# Designing a minibinder against a Chromatiales cytochrome c

The target is a cytochrome c from Chromatiales, possibly one domain of the full protein.

Target sequence: MRLSMLVILMGLCVLPAQAQPPAPPPDHRQMVEMPELQRELLRQEMQEHLIAYQRILDHLSRGEIAEAGDFAEQTMGVSTMGKHREITQGMGPGRFMPAGMRQMAFTMHETASEFAQVAQEEDMPKALRALHELTSTCVGCHMSFRTR

The binder is a helical minibinder of 65 residues.

Starting sequence: QDEYIEAGLKIKDVISKNGGKLTKKTLKMLVKKYKKEIKNPEFQKFYRRLLKNFPKSVVDKLLNA

Structure prediction before any mutation:
């Protein structure tokens, strides 16, 4: 009786290895259509923003709070808006965004500029709260929209 | 809201294409075209942020016209 139960348990441990992988869950994000030029410009800008986040964090880790703010304005702030107008002849990626996405993009630029202003006060807890607000705008858009 | 953002971007583009300067002719045209936006406090805040890297004298010419 004891030996027969051990054989059954060993057999059961071997048999389940053949299961098919589950299908991936559906993507509930809104697909956004735009021409290839505008899609590539947006993709490159998103990569630049990720690199900018790394450098903002590097500045903050060294206590360079005002510098982090200056860099954030230079790379993500309201002053960076319209950077693609010349190459696109006025038809930047924002022209092809749904209104909700365009509003989130504008809020991102505004929140980056607010972080830059707050950072000039050289108060690390306050700067981190403002950076969290900026991060929330990125997450909100990335959870809602896709370009492929 | 979209309208004053586009107005700001067009103004920035015009100033940039003129080497960061405002001639009397260009200033008159912009003031006439964007009269409503120039008087709007929310536009003024956005516009100052948008043109942060431009000379303050150039930025102020439009808002004080």
């Amino acid at each position: 009786m004891r030996l027969s139960m051990l054989v059954i348990l060993m057999g059961l441990c071997v048999l389940p290895a053949q299961a098919q992988p589950p299908a991936p869950p559906p993507d509930h994000r809104q697909m956004v259509e735009m021409p290839e030029l505008q899609r590539e410009l947006l993709r490159q800008e998103m990569q630049e923003h990720l690199i900018a986040y790394q450098r903002i964090l590097d500045h903050l880790s060294r206590g360079e709070i005002a510098e982090a703010g200056d860099f954030a304005e230079q790379t993500m702030g309201v002053s960076t808006m319209g950077k693609h107008r010349e190459i696109t002849q006025g038809m930047g990626p924002g022209r092809f965004m749904p209104a909700g996405m365009r509003q989130m993009a504008f809020t991102m630029h505004e929140t980056a500029s607010e972080f830059a202003q707050v950072a000039q006060e050289e108060d690390m807890p306050k700067a981190l709260r403002a950076l969290h607000e900026l991060t929330s705008t990125c997450v909100g858009c990335h959870m809602s929209f896709r370009t492929r | 809201q979209d309208e004053y953002i586009e107005a700001g971007l067009k103004i920035k583009d015009v100033i940039s294409k003129n080497g960061g300067k405002l001639t009397k002719k260009t200033l008159k045209m912009l003031v006439k075209k964007y009269k409503k936006e120039i008087k709007n406090p929310e536009f003024q805040k956005f516009y100052r942020r948008l043109l942060k890297n431009f000379p303050k004298s150039v930025v102020d010419k439009l808002l004080n016209a």

The site is a mostly helical surface of the target. It combines the nonpolar V78, M81 and F106 with the basic R85, R95 and R102, acidic residues including E73 and E114, and polar ones such as S79, S113 and Q117. The binder faces it mainly with its first and third helices.

Every structure and binding effect described here is predicted by computation, not measured. Each round alters the working design, meaning the best one so far, and is compared with it.

## Round 1: I5F

What does an aromatic ring do at position 5, in the binder's first helix? I5F is computed to be unfavorable. Both isoleucine and phenylalanine rest against the target's F106, so the contacts don't explain the loss. The rigid, bulkier ring may simply fit less well.

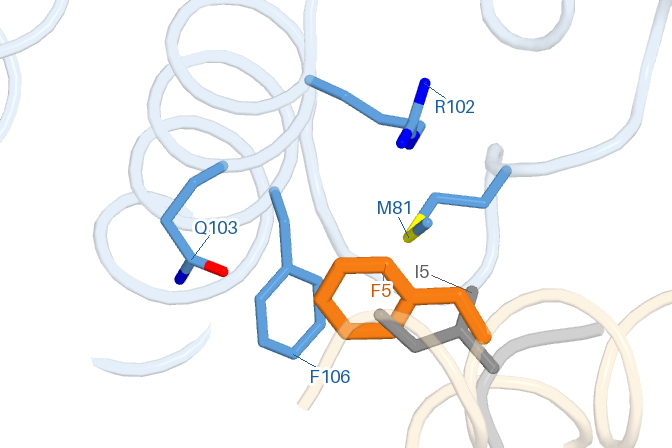
I5F near the target's M81, R102, Q103 and F106, with the old side chain in gray, the new one in orange and target residues in blue. Throughout, dashed lines are the polar contacts of just the one model drawn; the text goes by what most predictions agree on, which may be fewer bonds.

## Round 2: D2N

How does an amide compare with an acid in the binder's opening loop? The substitution D2N is computed to be unfavorable. D2 forms a salt bridge with the target's R102, whereas N2 only grazes it. The two are similar in size, so the missing charge is the likely cause.

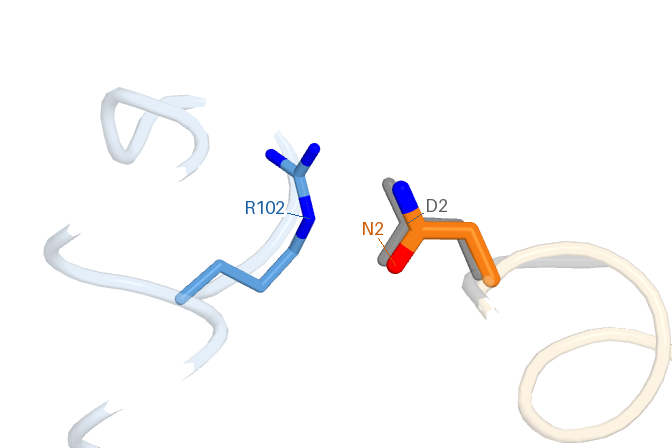
D2N beside the target's R102.

## Round 3: K10E

What follows from reversing a charge on the first helix? K10E is computed to be favorable and enters the working design. Old and new side chains alike only brush the target's R85. The gain is plausibly electrostatic, since an acid now replaces a positive charge near an arginine.

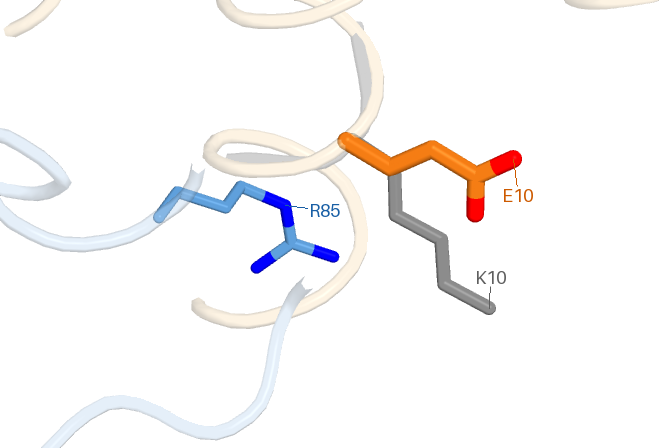
K10E with the target's R85.

## Round 4: K61A

What happens when a lysine in the fourth helix is trimmed? K61A is computed to be neutral, and K61 stays. Neither residue keeps contact with the target, which fits the lack of effect.

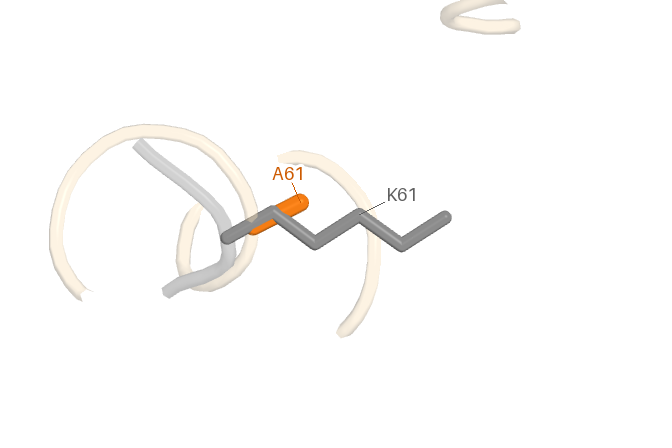
K61A, with no target residue near enough to draw.

## Round 5: K12I

How does isoleucine fare at position 12 of the first helix? K12I is computed to be strongly unfavorable. K12 hydrogen-bonds to the target's backbone at S79 and M81, while the variant cannot be placed reliably on the target. Isoleucine's side chain has no donor group, which probably removes an anchor.

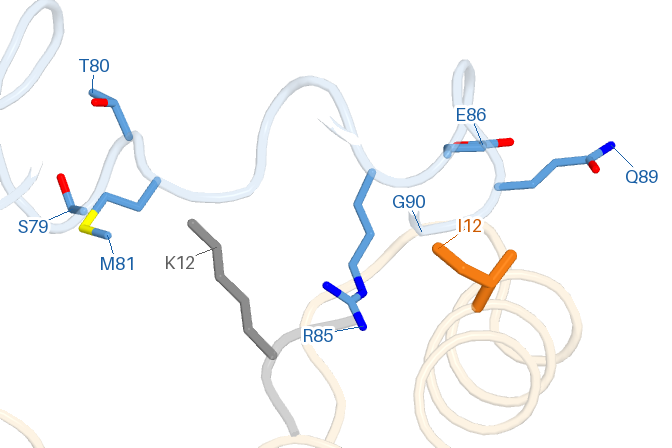
K12I overlaid on the earlier design's pose, near the target's S79, T80, M81 and R85.

## Round 6: Q1H and D13N

What comes of changing the first residue along with an acid in the first helix? Together, Q1H and D13N are computed to be unfavorable. Q1 only skims the target's Q103 in the working design, while H1 leans on F106. Position 13 stays against the target's R85 but loses its charge.

Elsewhere, the binder's E10 gains a salt bridge to R85, and its R49 loses a hydrogen bond to the target's Q117. Neither substitution can be blamed individually.

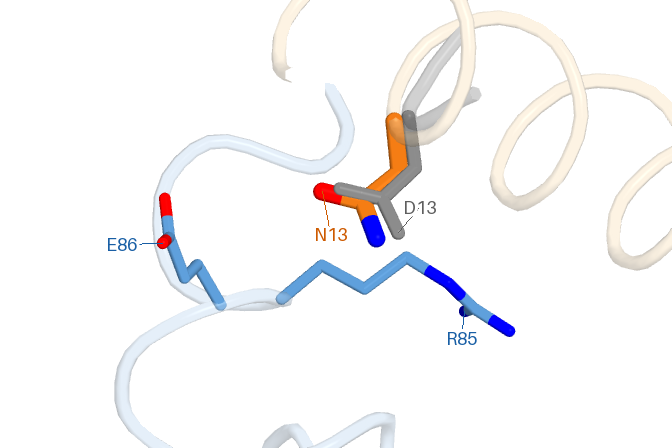
D13N next to the target's R85 and E86.

## Round 7: E6W and S16K

And a tryptophan and a lysine, both in the first helix? E6W with S16K is computed to be favorable, and both carry forward. E6 forms salt bridges with the target's R85 and R95. W6 instead lies against R95 and R102, where its broad ring may suit the flat, charged ends of the arginines. Position 16 has no lasting target contact before or after.

The binder's E10 now pairs with R85, and its K45 with the target's E114, while its L50 slips off M81. Tryptophan is the more visible change, but the credit belongs to the pair.

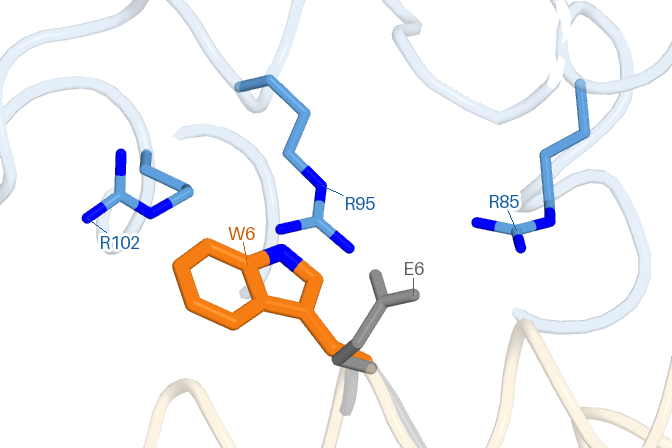
E6W among the target's R85, R95 and R102.

## Round 8: K12N

What about a short polar side chain at position 12? K12N is computed to be highly unfavorable. Lysine's hydrogen bonds to the target's S79 and M81 backbone give way to a glancing touch on M81. The binder's E10 and K45 lose their salt bridges, and its L50 shifts from V78 to M81. Asparagine can donate hydrogen bonds, but it seems to lack the reach or charge needed here.

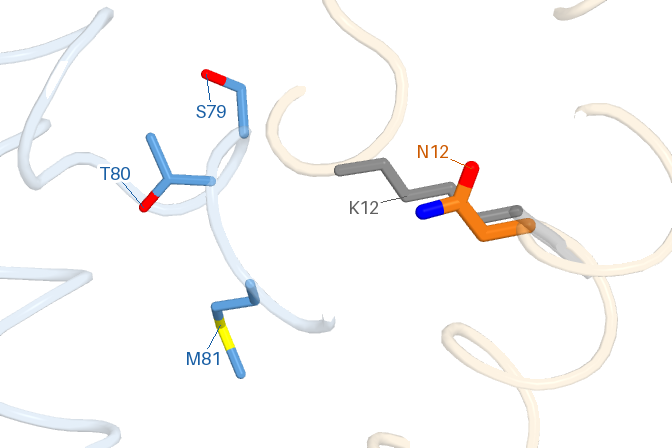
K12N alongside the target's S79, T80 and M81.

## Round 9: L63F

What does a larger hydrophobic residue do in the fourth helix? L63F is computed to be very unfavorable. L63 has no persistent contact with the target, yet the variant yields no dependable binding arrangement. The interface contacts don't explain this, though the ring might disturb the binder's own fold.

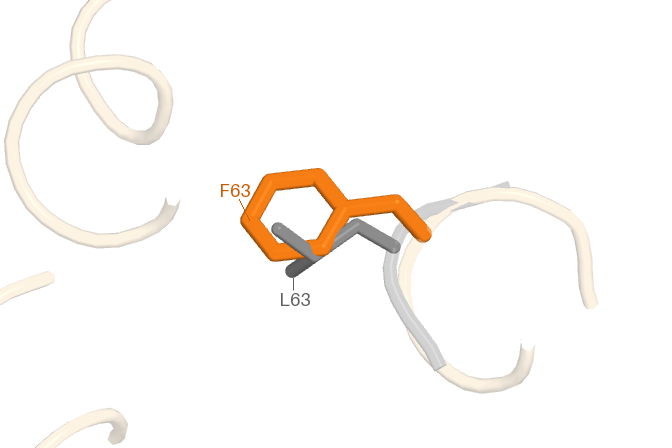
L63F superimposed on the earlier design's pose, with no target residue in drawing range.

## Round 10: K12S and R49K

How do serine in the first helix and lysine in the third perform together? K12S with R49K is computed to be unfavorable. S12 gives up lysine's backbone hydrogen bonds and has no stable target contact. R49 lies along the target's V78 and S113, forms a salt bridge with E114 and hydrogen-bonds to Q117, but K49 retains only V78. The binder's E10 and K45 salt bridges also disappear.

Either substitution could contribute, and the contacts don't show why the setback is milder than with K12N alone.

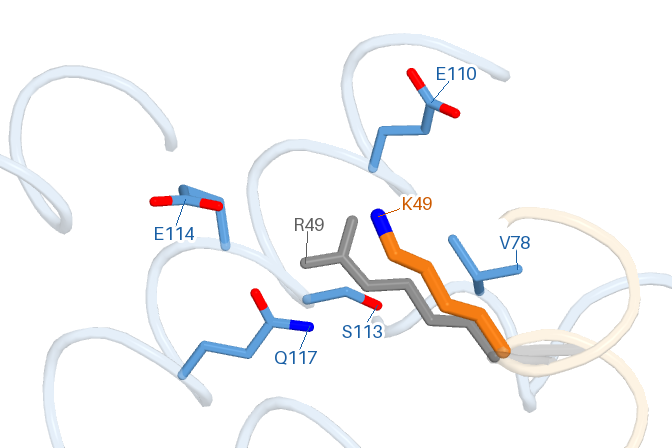
R49K with the target's V78, E110, S113, E114 and Q117.

## Round 11: M29E

What is the effect of an acid in the second helix? M29E is computed to make little difference, so methionine remains. Neither side chain engages the target consistently, and the position appears to tolerate a charge.

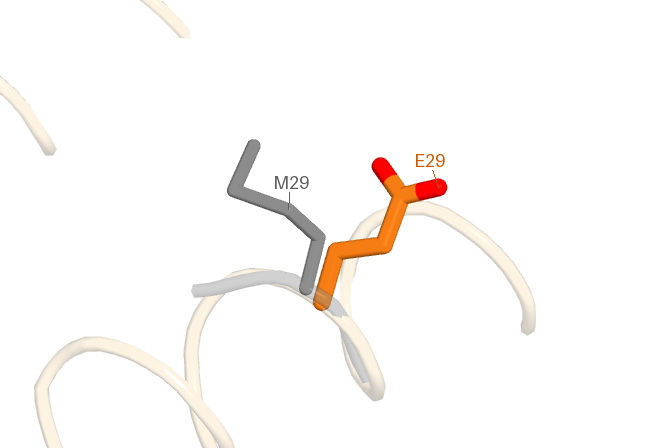
M29E, with no target residue close enough to show.

## Round 12: L50F and N53D

What happens with a ring in the third helix and an acid in the following loop? The combination of L50F and N53D is computed to be strongly unfavorable. L50 touches the target's V78, and F50 reaches both V78 and M81. Position 53 only grazes the target's S79 either way.

The binder's I5 picks up M81, but its L9 and F46 lose that contact, and E10 loses its bridge to R85. The ring may crowd its neighbors off M81, although the new acid cannot be ruled out.

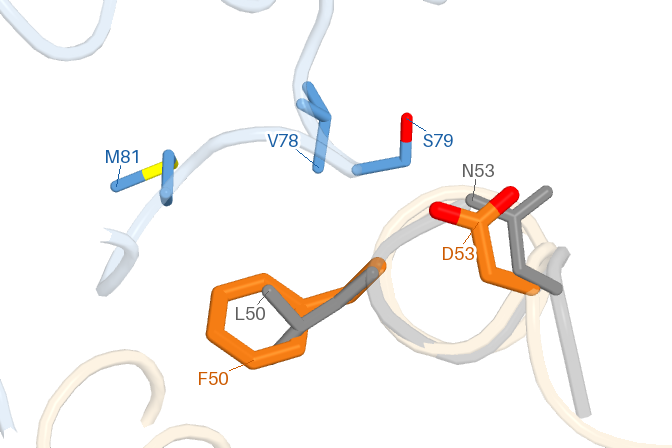
L50F and N53D near the target's V78, S79 and M81.

## Round 13: L9G

What if position 9, in the first helix, has no side chain? L9G is computed to be highly unfavorable. L9 nestles against the target's M81 and R85, and with glycine the predicted placement becomes uncertain. Losing that nonpolar contact is a likely cause, and glycine also tends to weaken helices.

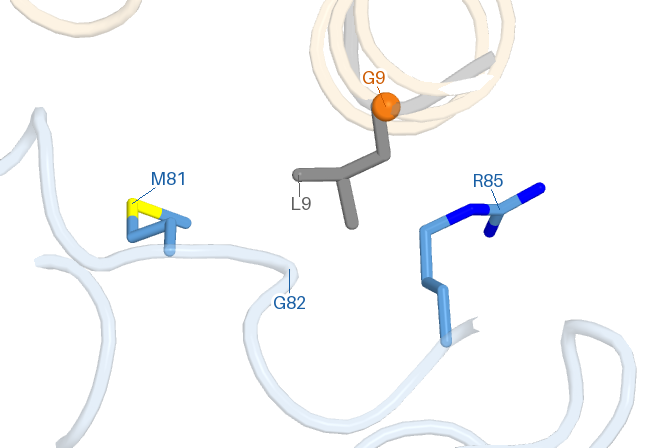
L9G laid over the earlier design's pose, by the target's M81, G82 and R85.

## Round 14: I5L

How does leucine compare with its isomer at position 5? The effect of I5L is computed to be neutral, and I5 stays. The contact moves from the target's F106 to R102. Alongside I5F, this suggests that a medium aliphatic side chain matters more than the exact partner.

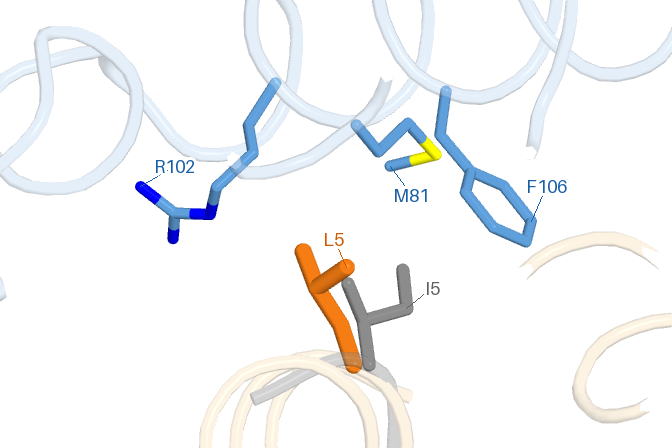
I5L with the target's M81, R102 and F106.

## Round 15: L9K

What about a long, charged side chain at position 9? L9K is computed to be very unfavorable. In place of leucine's fit against the target's M81 and R85, there is no trustworthy model of the complex. Lysine would bring a positive charge next to methionine and arginine. With glycine also faring badly, the position seems to need nonpolar bulk.

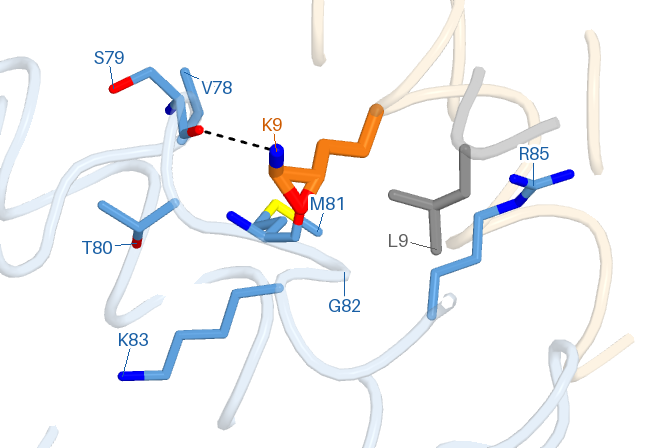
L9K near the target's V78, M81, G82 and R85.

## Round 16: R49L

How does a hydrophobic residue do at position 49 of the third helix? R49L is computed to be strongly unfavorable, and the variant finds no convincing position on the target. Leucine might cover the target's V78, but it cannot reproduce arginine's bonds to E114 and Q117. Since K49 also lacks those bonds, they probably depend on arginine's long reach and multiple donors.

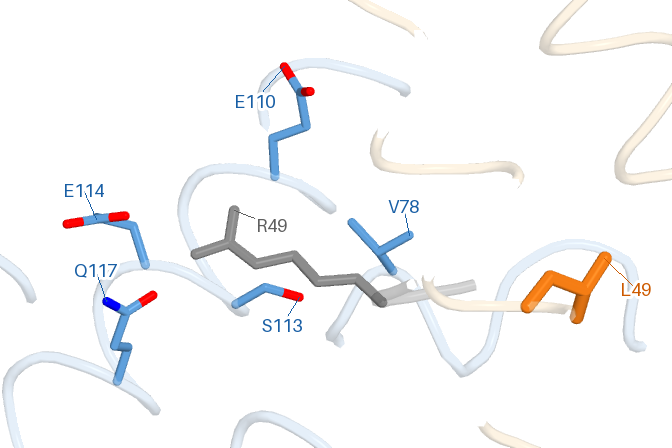
R49L overlaid on the earlier design's pose, with the target's V78, S113, E114 and Q117.

## Round 17: L50D

What does an acid do at position 50? L50D is computed to be highly unfavorable. L50 sits against the target's V78, whereas the aspartate variant has no reliable binding geometry. A short, charged side chain is probably a poor match for this greasy patch.

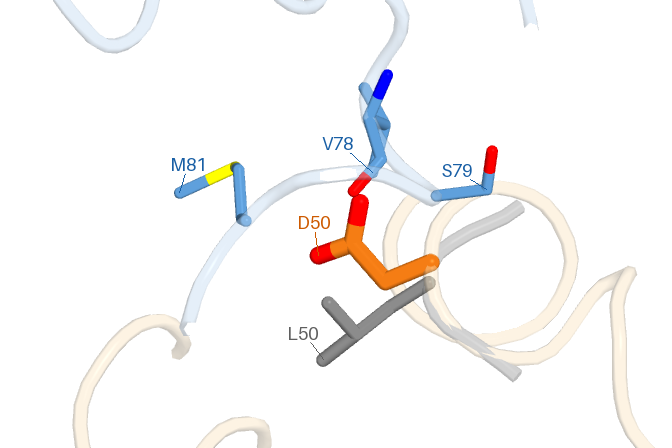
L50D superimposed on the earlier design's pose, beside the target's V78, S79 and M81.

## Round 18: L27A

What comes of shortening a leucine in the second helix? L27A is computed to be favorable and joins the working design. Neither residue holds a contact with the target, but the binder's E10 gains a salt bridge to R95 and its L50 regains M81. The effect looks indirect, perhaps through a small adjustment of the binder's helices.

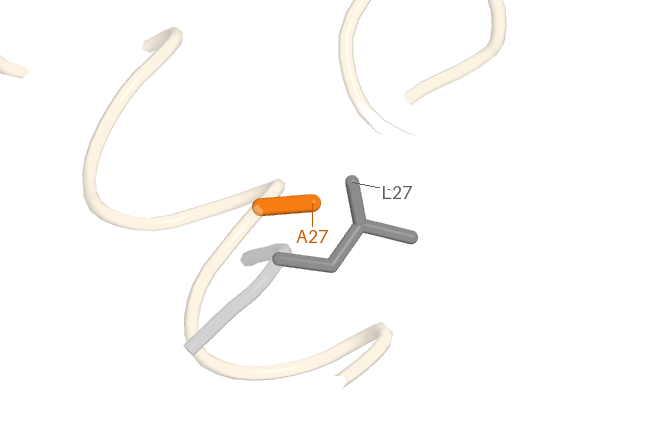
L27A, with no target residue near enough to appear.

## What this target wants from a binder

The best design overall carries E6W, K10E, S16K and L27A. It is computed to be far more favorable than the start, and its interface is predicted with confidence.

Final sequence: QDEYIWAGLEIKDVIKKNGGKLTKKTAKMLVKKYKKEIKNPEFQKFYRRLLKNFPKSVVDKLLNA

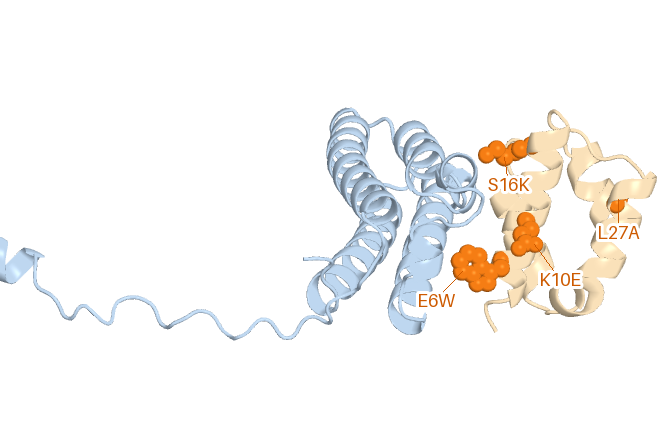
The whole final complex, with the target in pale blue, the binder in pale orange and side chains that differ from the start as orange spheres.

The predictions favor a nonpolar center over the target's V78, M81 and F106, supplied by the binder's I5, L9, F46 and L50. Position 5 accepts isoleucine or leucine, while 9 and 50 do best with leucine among the residues tried. F46 touches this whole patch but is never varied.

Around the center, they favor the binder's K12 reaching the backbone of S79 and M81, and its R49 bonding to E114 and Q117. Facing the target's arginines, the binder offers acids: D2 to R102, E10 to R95 and D13 to R85. Its W6, tested only together with K16, rests against R95 and R102. The binder's K45 and K52, also never varied, meet the target's E114 and E73.

The predictions argue against replacing K12 or R49, removing the charge at 2, putting glycine or lysine at 9, and placing aspartate at 50. Phenylalanine fares poorly at 5 and 63, and at 50 when paired with D53. Positions away from the target deserve care too: the substitutions at 29 and 61 are computed to be neutral, but those at 27 and 63 shift predicted binding in opposite directions.